# Two Helices on a MobA/MobL Domain: A Worked Example in Binder Design

The target was a MobA/MobL protein domain-containing protein from Pseudomonadota; proteins of this family are best known for helping to mobilize plasmids. The binder was a 68-residue minibinder that met the target with two helices. All the structures, and every verdict on a mutant, were computed from predictions of the interface; nothing was measured.

Target sequence: MALDYKPDNSKVGHIDIVHGAILSEHEGQPNNVRGAIDRRLKLGGAAEINTRHALVLPYDAADLLYGVEEIIDDYERRMIKDQRDLLTITGVRFDPSMARHRQFELARRFALQSFAEQRGLATILVQHVPSELGYDHKPHVHLIAFARALQGSNWGAFTEIRNFGSRTLLAGEWAEILSAA

Starting binder sequence: GPTIAEVRRRFRAYHALRDAMWAKMEREEEEAEDDEDAEELRRERERNNAALERIENALYNQLLRLEQ

In silico complex, binder last:
């Protein structure tokens, strides 16, 4: 499958994490917020039986944003015209022997601590359960973060996690989550 | 003050600058040969990204005011 973003999986550290910004265009192909999120939420075709997802909000986020469809609609409505930085996407991978519910809980903890609490970012988590047939795939969770911080019901500033080099920051934070587990 | 069209042009110029700076920094960090060189490049990246963020946030705030 062709990617809709440029992943950063550079050699910094040994933590199994991939990260990048989803921009309004990638390699001549347009992107939009709903399309990028739907590509991960609706990947559960015949080859992938179950996807689990959750929305993680900053604690002060308004209740009107508490829903995947609601927050996407609000963000798209209030994006500036020609906004280039749409979302970030972070992929964390797990040893297949770890229970799927524990994988999701660790990813939720990461989203809550590093994205929501530290940066004010809302995140949609999507867990993919890879097919066992014909493949040796690591299970993973995507953390899709809206690129702008929330203050209640208002979309504010962009944060540093869409910058070049931000994978290094997130890898360290993810390592802390894993070590405390 | 600037028109909305002018602020959009400034955003496009800003993105071109950011792309060029990030590409340059990526090449330099890939070519780092030891830990001291890598640490110096990391500090330069942090300074450059902070400067870029200030410019972007100023432009973004201008667009928000003009689109109200």
């Amino acid at each position: 499958m062709a990617l809709d973003y440029k992943p950063d999986n550079s050699k910094v550290g040994h933590i199994d994490i991939v990260h990048g910004a989803i921009l309004s265009e990638h390699e001549g192909q347009p992107n939009n917020v709903r399309g990028a999120i739907d590509r991960r939420l609706k990947l559960g075709g015949a080859a992938e039986i179950n996807t689990r997802h959750a929305l993680v909000l900053p604690y002060d986020a308004a209740d009107l944003l508490y829903g995947v469809e609601e927050i996407i609609d609000d963000y798209e409505r209030r994006m500036i015209k020609d906004q280039r930085d749409l979302l970030t996407i972070t992929g964390v991978r797990f040893d297949p022997s770890m229970a799927r519910h524990r994988q999701f809980e660790l990813a939720r903890r990461f989203a809550l601590q590093s994205f929501a609490e530290q940066r004010g970012l809302a995140t949609i988590l999507v867990q993919h359960v890879p097919s066992e047939l014909g493949y040796d795939h690591k299970p993973h969770v995507h953390l899709i973060a809206f690129a702008r911080a929330l203050q209640g019901s208002n979309w504010g500033a962009f944060t540093e996690i869409r910058n070049f080099g931000s994978r290094t920051l997130l890898a360290g934070e993810w390592a802390e989550i894993l070590s405390a587990a | 003050g600037p028109t909305i069209a002018e602020v959009r042009r400034r955003f496009r110029a800003y993105h071109a600058l950011r792309d060029a700076m990030w590409a340059k920094m990526e090449r330099e960090e890939e070519e780092a040969e030891d830990d001291e060189d890598a640490e110096e490049l990391r500090r330069e990246r942090e300074r450059n990204n902070a400067a870029l963020e200030r410019i972007e946030n100023a432009l973004y705030n201008q667009l928000l005011r003009l689109e109200q």

The target site was rich in positive charge (Lys6, Lys11, Lys81, Arg84, Arg148, Arg162), with Asp82, Asp85 and Glu160 interspersed. Between these charges lay nonpolar surface, chiefly Ile80, Phe158 and Phe164.

In the starting design, binder helix 1 placed Trp22 and Met25 against target Phe164, while Asp19 and Glu26 formed salt bridges with Arg84 and Lys6. On helix 2, Asn49 bonded to the backbone of Phe164, Glu56 paired with Arg162, and Tyr60 lay on Ile80 and Arg148. Each mutant below was compared with the working design, meaning the best found so far.

## 1. Met25Leu/Glu67Phe

The effect of Met25Leu/Glu67Phe on target engagement was a predicted reduction relative to the working design, so neither mutation was kept. Binder Met25 had rested on target Phe164, and Glu67 had only grazed Lys81. The mutant's binding pose was not predicted reliably, so its contacts cannot explain the loss or divide it between the two changes.

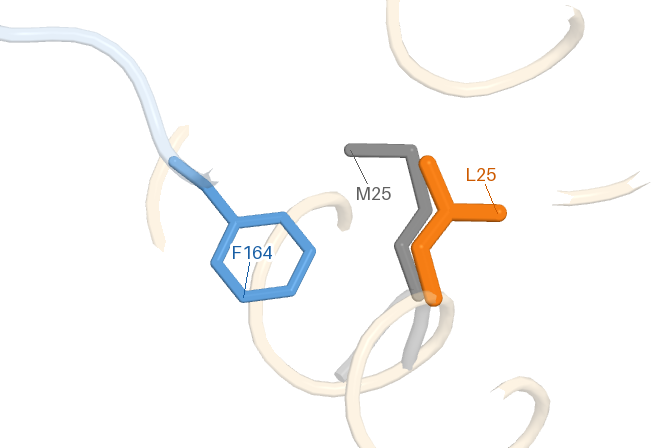
Close-up of Met25Leu laid onto the earlier design's pose, with the old side chain in gray, the new one in orange and target Phe164 in blue. In every panel, a dashed line is a polar contact in that particular model; some don't hold up in repeat predictions, and the text doesn't count them.

## 2. Arg45Gln/Tyr60Phe

What was modeled here was Arg45Gln/Tyr60Phe, and it appeared to enhance predicted binding by a large margin; both mutations entered the working design. Tyr60 had packed on target Ile80 and Arg148 and hydrogen-bonded to Arg148. Phe60 gave up that bond but kept both packing contacts and added Phe158. Gln45 still touched Phe164. A purely nonpolar ring probably suited the surface around Ile80 and Phe158, though the two mutations were not tested apart.

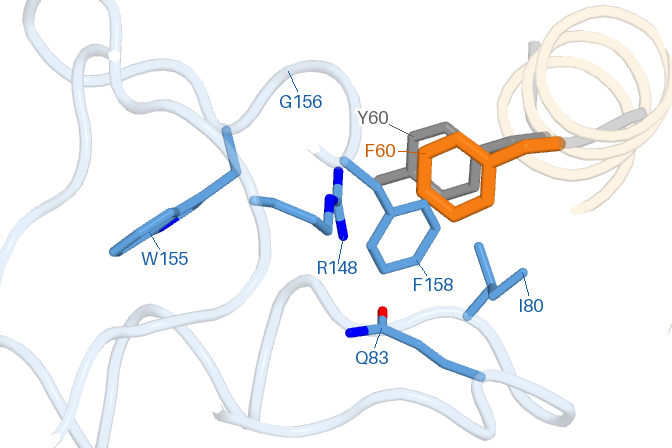
Close-up of Tyr60Phe with target Ile80, Arg148 and Phe158 among the residues drawn.

## 3. Asp19Phe/Glu56Gln

According to the prediction, Asp19Phe/Glu56Gln made the binder much worse at holding the target, and the working design stood. Asp19 had formed a salt bridge with target Arg84; Phe19 merely packed on Arg84 and Leu23. Gln56 kept its place on Phe158 but exchanged a salt bridge with Arg162 for a hydrogen bond. Losing two negative charges beside arginines is a likely cause, with the shares unknown.

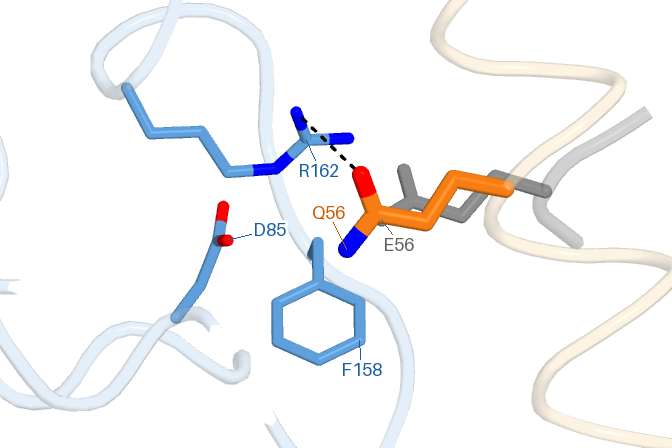
Close-up of Glu56Gln with target Asp85, Phe158 and Arg162.

## 4. Asp19Tyr/Asn49Tyr/Glu56Met

The effect of Asp19Tyr/Asn49Tyr/Glu56Met on target engagement was a large predicted reduction, and the mutant was set aside. The mutations replaced the binder's salt bridges to target Arg84 and Arg162, along with Asn49, which had packed on Asn163 and bonded to the backbone of Phe164. No trustworthy placement emerged for the new side chains, so the contacts cannot show which change mattered.

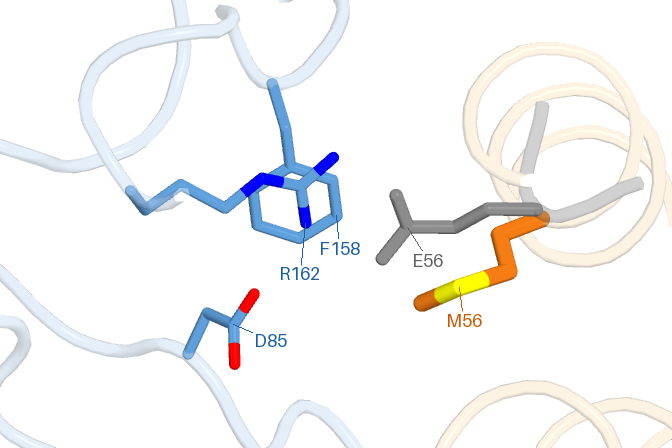
Close-up of Glu56Met laid onto the earlier design's pose, with target Asp85, Phe158 and Arg162.

## 5. Asn49Leu/Glu53Arg

What was modeled was Asn49Leu/Glu53Arg, and it appeared to impair predicted binding severely; neither mutation was adopted. Asn49 had supplied the bond to the backbone of target Phe164, and Glu53 a hydrogen bond to Asn163. Leucine cannot make a side-chain hydrogen bond, which may have contributed, but the mutant's pose was too uncertain to confirm this or to separate the two effects.

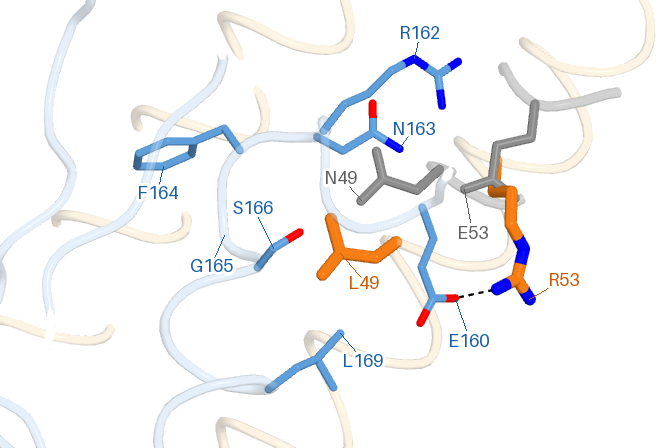
Close-up of Glu53Arg and Asn49Leu with target Glu160, Arg162, Asn163 and Phe164 among the residues drawn.

## 6. His15Tyr

According to the prediction, His15Tyr made the binder much worse at holding the target, so His15 remained. Both the old histidine and the new tyrosine packed on target Arg84. The listed contacts therefore do not explain the drop, although as a single mutation it can be assigned to this position.

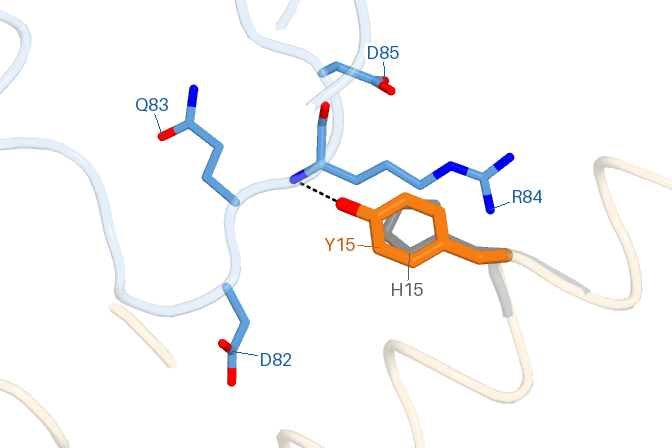
Close-up of His15Tyr with target Asp82, Gln83, Arg84 and Asp85.

## 7. Glu53Leu

The effect of Glu53Leu on target engagement was a predicted improvement over the working design, and the mutation was carried forward. Glu53 had made a hydrogen bond to target Asn163. Leu53 instead packed on Phe158, Thr159 and Glu160, while binder Asn57 gained contact with Ala157 and a bond to the backbone of Phe158. Some contacts elsewhere disappeared, including those of Arg8 with Lys81 and Phe11 with Ile80. A nonpolar side chain probably matched Phe158 better than a charged one.

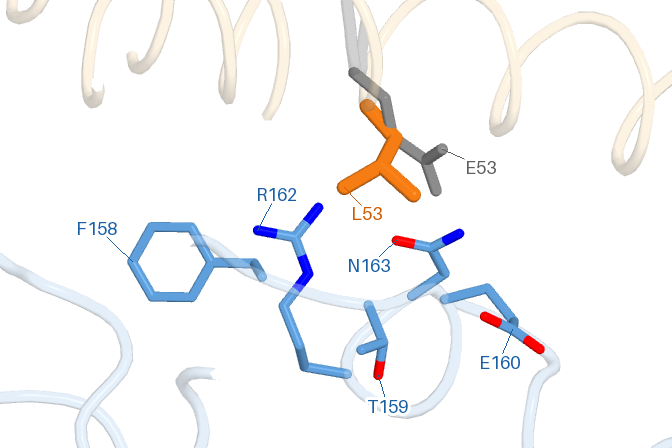
Close-up of Glu53Leu with target Phe158, Thr159, Glu160, Arg162 and Asn163.

## 8. Arg18Gln/Glu26Lys/Glu56Phe

What was modeled was Arg18Gln/Glu26Lys/Glu56Phe, and it appeared to enhance predicted binding; all three mutations joined the working design. Arg18 had paired with target Asp85 but sat near Arg84 and Arg162; Gln18 hydrogen-bonded to Arg162. Lys26 replaced a salt bridge to Lys6 with a bond to the backbone of Asn9, still packing on Phe164. Phe56 lost the salt bridge to Arg162 yet packed on both it and Phe158. The binder's Asp19–Arg84 salt bridge also vanished. Relief of like charge at position 18 may have helped, but no single mutation can claim the gain.

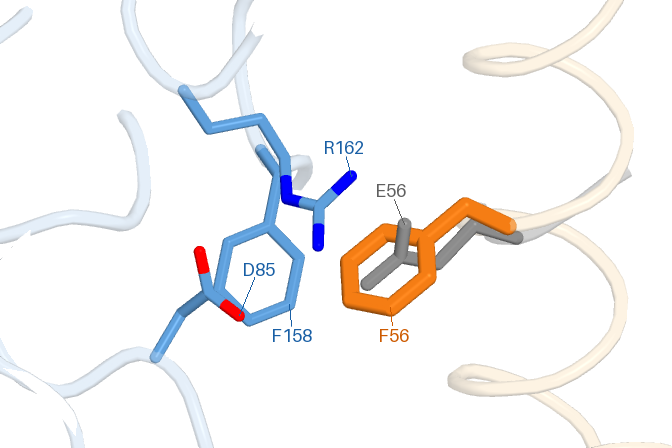
Close-up of Glu56Phe with target Asp85, Phe158 and Arg162.

## 9. Leu63Thr

According to the prediction, Leu63Thr made the binder no better or worse at holding the target, and the working design kept Leu63. Leu63 had packed on target Asp82, whereas Thr63 packed on Ile80. Binder Arg8 lost its salt bridge with Asp82, while Phe56 gained contact with Asp85 and Glu67 with Lys81. These gains and losses may roughly have cancelled.

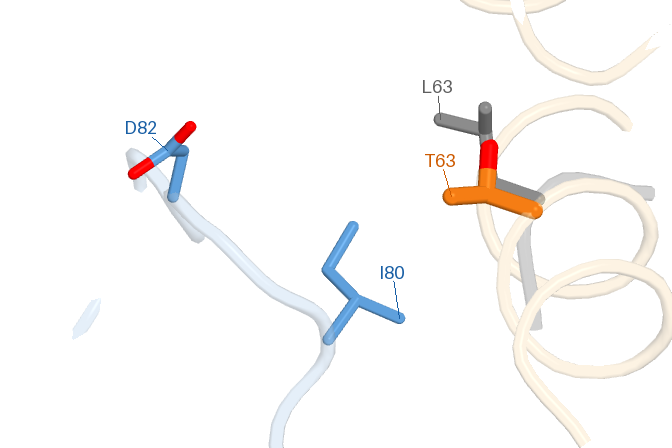
Close-up of Leu63Thr with target Ile80 and Asp82.

## 10. Gln18Arg/Glu29Asp/Phe60His

The effect of Gln18Arg/Glu29Asp/Phe60His on target engagement was a large predicted reduction, and the mutant was dropped. Arg18 regained its salt bridge with target Asp85 but again lay near Arg84 and Arg162. Asp29 lost the packing on Ser10 and Lys11 that Glu29 had provided, and His60 lost contact with Gln83. The shorter acid's reduced reach may have played a part, but the three effects cannot be separated.

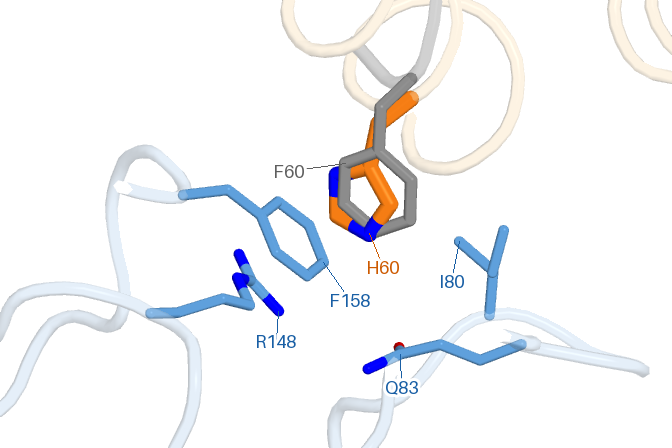
Close-up of Phe60His with target Ile80, Gln83, Arg148 and Phe158.

## 11. Arg8Thr/Asn49His

What was modeled was Arg8Thr/Asn49His, and it appeared to impair predicted binding severely; the working design was unchanged. Arg8 had held target Asp82 through a salt bridge, which uncharged threonine cannot replace. Asn49 had bonded to the backbone of Phe164. Since the mutant's pose was unreliable, the lost charge pairing is only one possible reason.

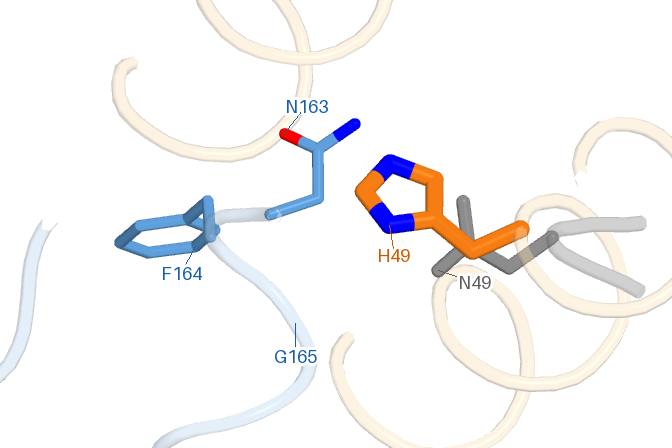
Close-up of Asn49His with target Asn163, Phe164 and Gly165.

## 12. Lys26Arg/Leu53Ala

According to the prediction, Lys26Arg/Leu53Ala made the binder much worse at holding the target, and both mutations were rejected. Leu53 had covered target Phe158, Thr159, Glu160 and Arg162, and Lys26 had bonded to the backbone of Asn9. Alanine is smaller and probably left part of that surface bare, but no dependable pose was available to test this.

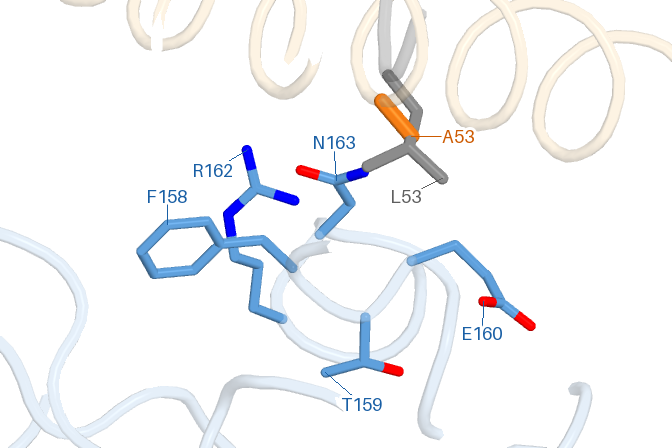
Close-up of Leu53Ala with target Phe158, Thr159, Glu160, Arg162 and Asn163.

## 13. His15Phe/Trp22Tyr/Met25Leu

The effect of His15Phe/Trp22Tyr/Met25Leu on target engagement was a large predicted reduction, so none was retained. Phe15 still packed on target Arg84 but lost histidine's hydrogen bond to it. Tyr22 kept only Phe164, where Trp22 had also covered Arg162 and Asn163; Leu25 held its contact with Phe164. Tyrosine's smaller ring system may account for some of the loss.

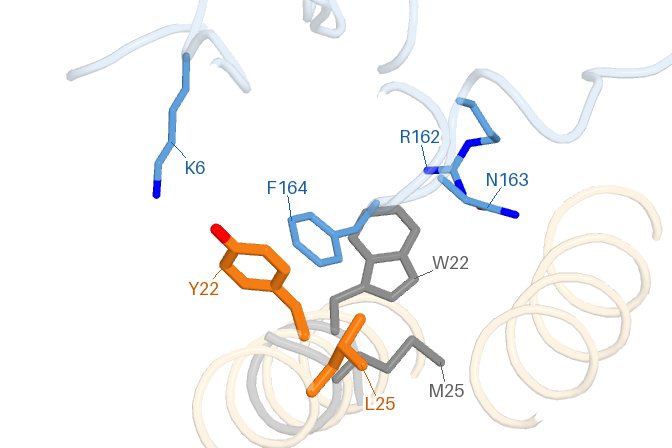
Close-up of Trp22Tyr and Met25Leu with target Lys6, Arg162, Asn163 and Phe164.

## 14. Leu53Arg

What was modeled was Leu53Arg, and on its own it appeared to impair predicted binding severely; Leu53 stayed. Leucine had packed on target Phe158, Thr159, Glu160 and Arg162. The mutant's contacts could not be assigned with confidence, but a positive charge near Arg162 was probably unfavorable.

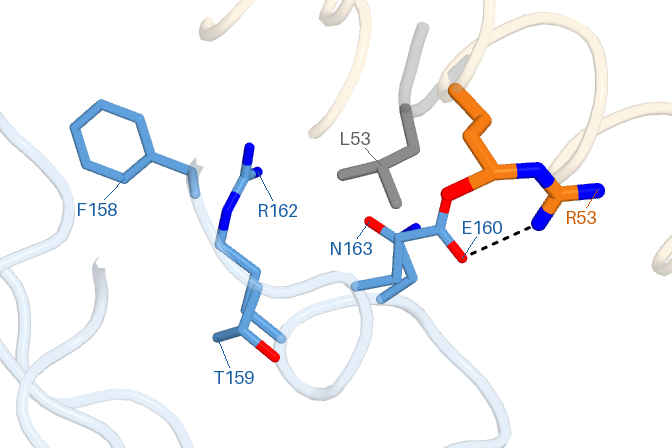
Close-up of Leu53Arg with target Phe158, Thr159, Glu160, Arg162 and Asn163.

## 15. Lys26Gln

According to the prediction, Lys26Gln made the binder no better or worse at holding the target, and Lys26 was left in place. Gln26 lost the bond to the backbone of target Asn9 but still packed on Phe164. That shared packing may be what matters most here.

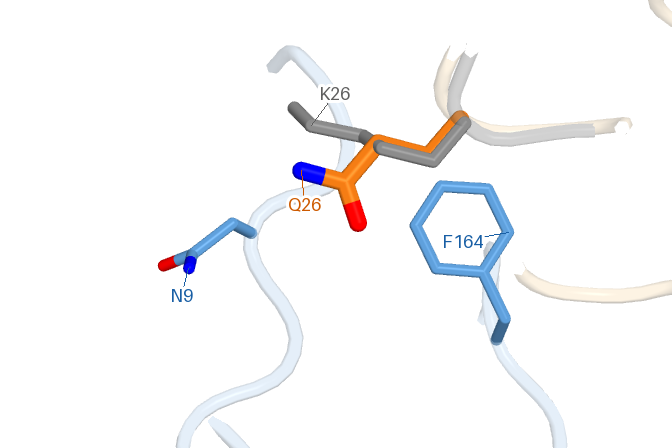
Close-up of Lys26Gln with target Asn9 and Phe164.

## 16. Arg8Met/Tyr14Asn/Met25Glu

The effect of Arg8Met/Tyr14Asn/Met25Glu on target engagement was a large predicted reduction, and the mutant went no further. Arg8 had paired with target Asp82, Tyr14 had made slight contact with Arg162, and Met25 had packed on Phe164. A charged glutamate was probably a poor partner for Phe164, but the uncertain pose leaves the three contributions unresolved.

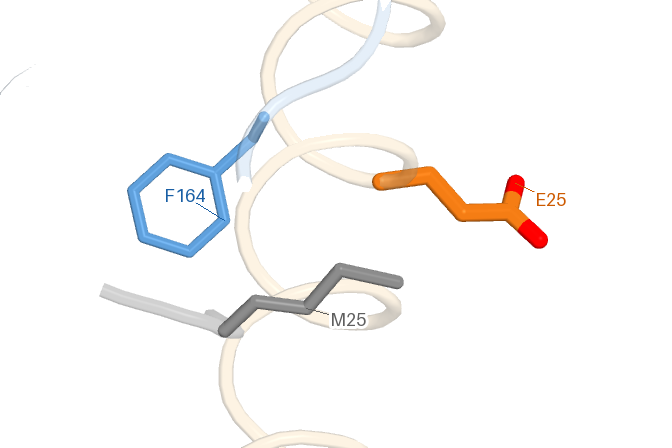
Close-up of Met25Glu laid onto the earlier design's pose, with target Phe164.

## 17. Glu29Lys

What was modeled was Glu29Lys, and it appeared to impair predicted binding; Glu29 was retained. Glu29 had packed on target Ser10 and Lys11 and hydrogen-bonded to Lys11. Lys29 lost these contacts and made only faint ones with Phe164 and Thr168. Repulsion between like charges near Lys11 is a probable reason.

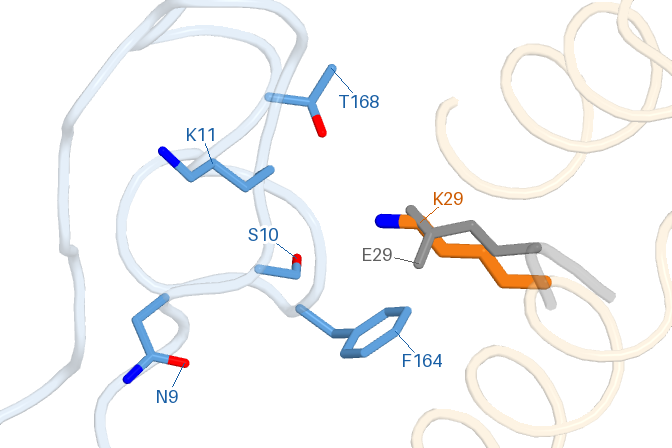
Close-up of Glu29Lys with target Asn9, Ser10, Lys11, Phe164 and Thr168.

## 18. Asn49His/Leu53Tyr/Phe60Met

According to the prediction, Asn49His/Leu53Tyr/Phe60Met made the binder much worse at holding the target, and the working design stood. The mutations altered three helix 2 contacts at once: Asn49 with target Asn163 and Phe164, Leu53 with the surface around Phe158, and Phe60 with Ile80, Gln83, Arg148 and Phe158. Without a reliable pose, the contacts do not reveal which change did the damage.

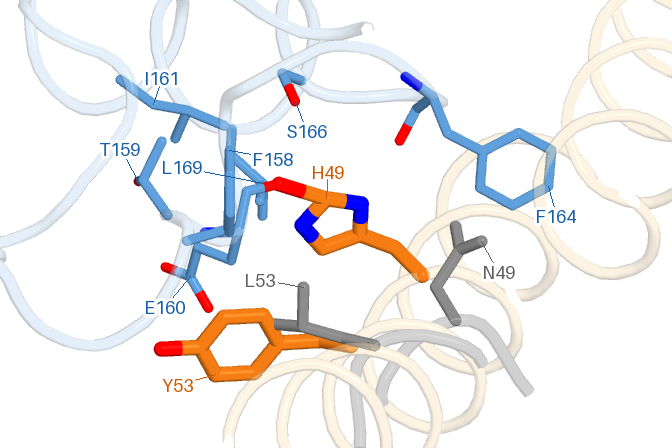
Close-up of Leu53Tyr and Asn49His with target Phe158, Thr159, Glu160 and Phe164 among the residues drawn.

## The Final Design

The best design overall was the one reached with Arg18Gln/Glu26Lys/Glu56Phe. Relative to the start it also carried Arg45Gln, Glu53Leu and Tyr60Phe, and its predicted binding was far better.

Final binder sequence: GPTIAEVRRRFRAYHALQDAMWAKMKREEEEAEDDEDAEELRREQERNNAALLRIFNALFNQLLRLEQ

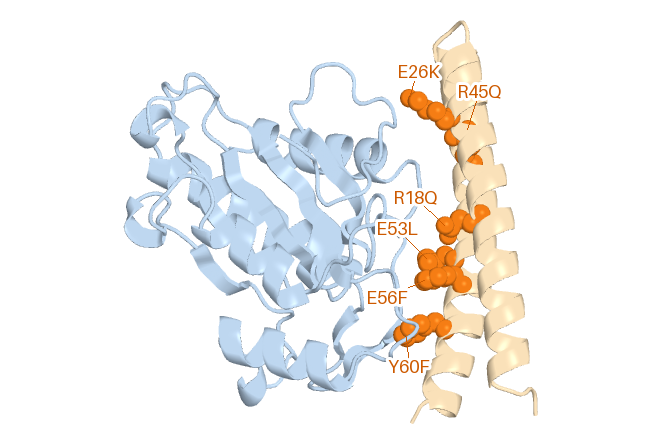
The whole final complex, with the target in pale blue, the binder in pale orange and the side chains that differ from the start as orange spheres.

## What This Target Wants from a Binder

The predictions favor a nonpolar stripe on helix 2. Leucine at position 53 is the best supported choice: it improved on glutamate, and arginine alone was far worse. Phenylalanine at 56 and 60 fits the surface around target Phe158 and Ile80, although both arrived alongside other mutations.

On helix 1, the predictions favor keeping Trp22 and Met25 over target Phe164; their replacements always accompanied other changes, so the evidence is suggestive. His15 should stay, since tyrosine alone was costly for reasons the contacts do not show. An acid at position 29 suits Lys11, and lysine there should be avoided.

Asn49, which bonds to the backbone of Phe164, and Arg8, which pairs with Asp82, are also best left alone, though neither was tested singly. Glutamine at 18 is a reasonable choice near Arg84 and Arg162, with the same caveat. Positions 26 and 63 look more forgiving: glutamine and threonine, respectively, changed little.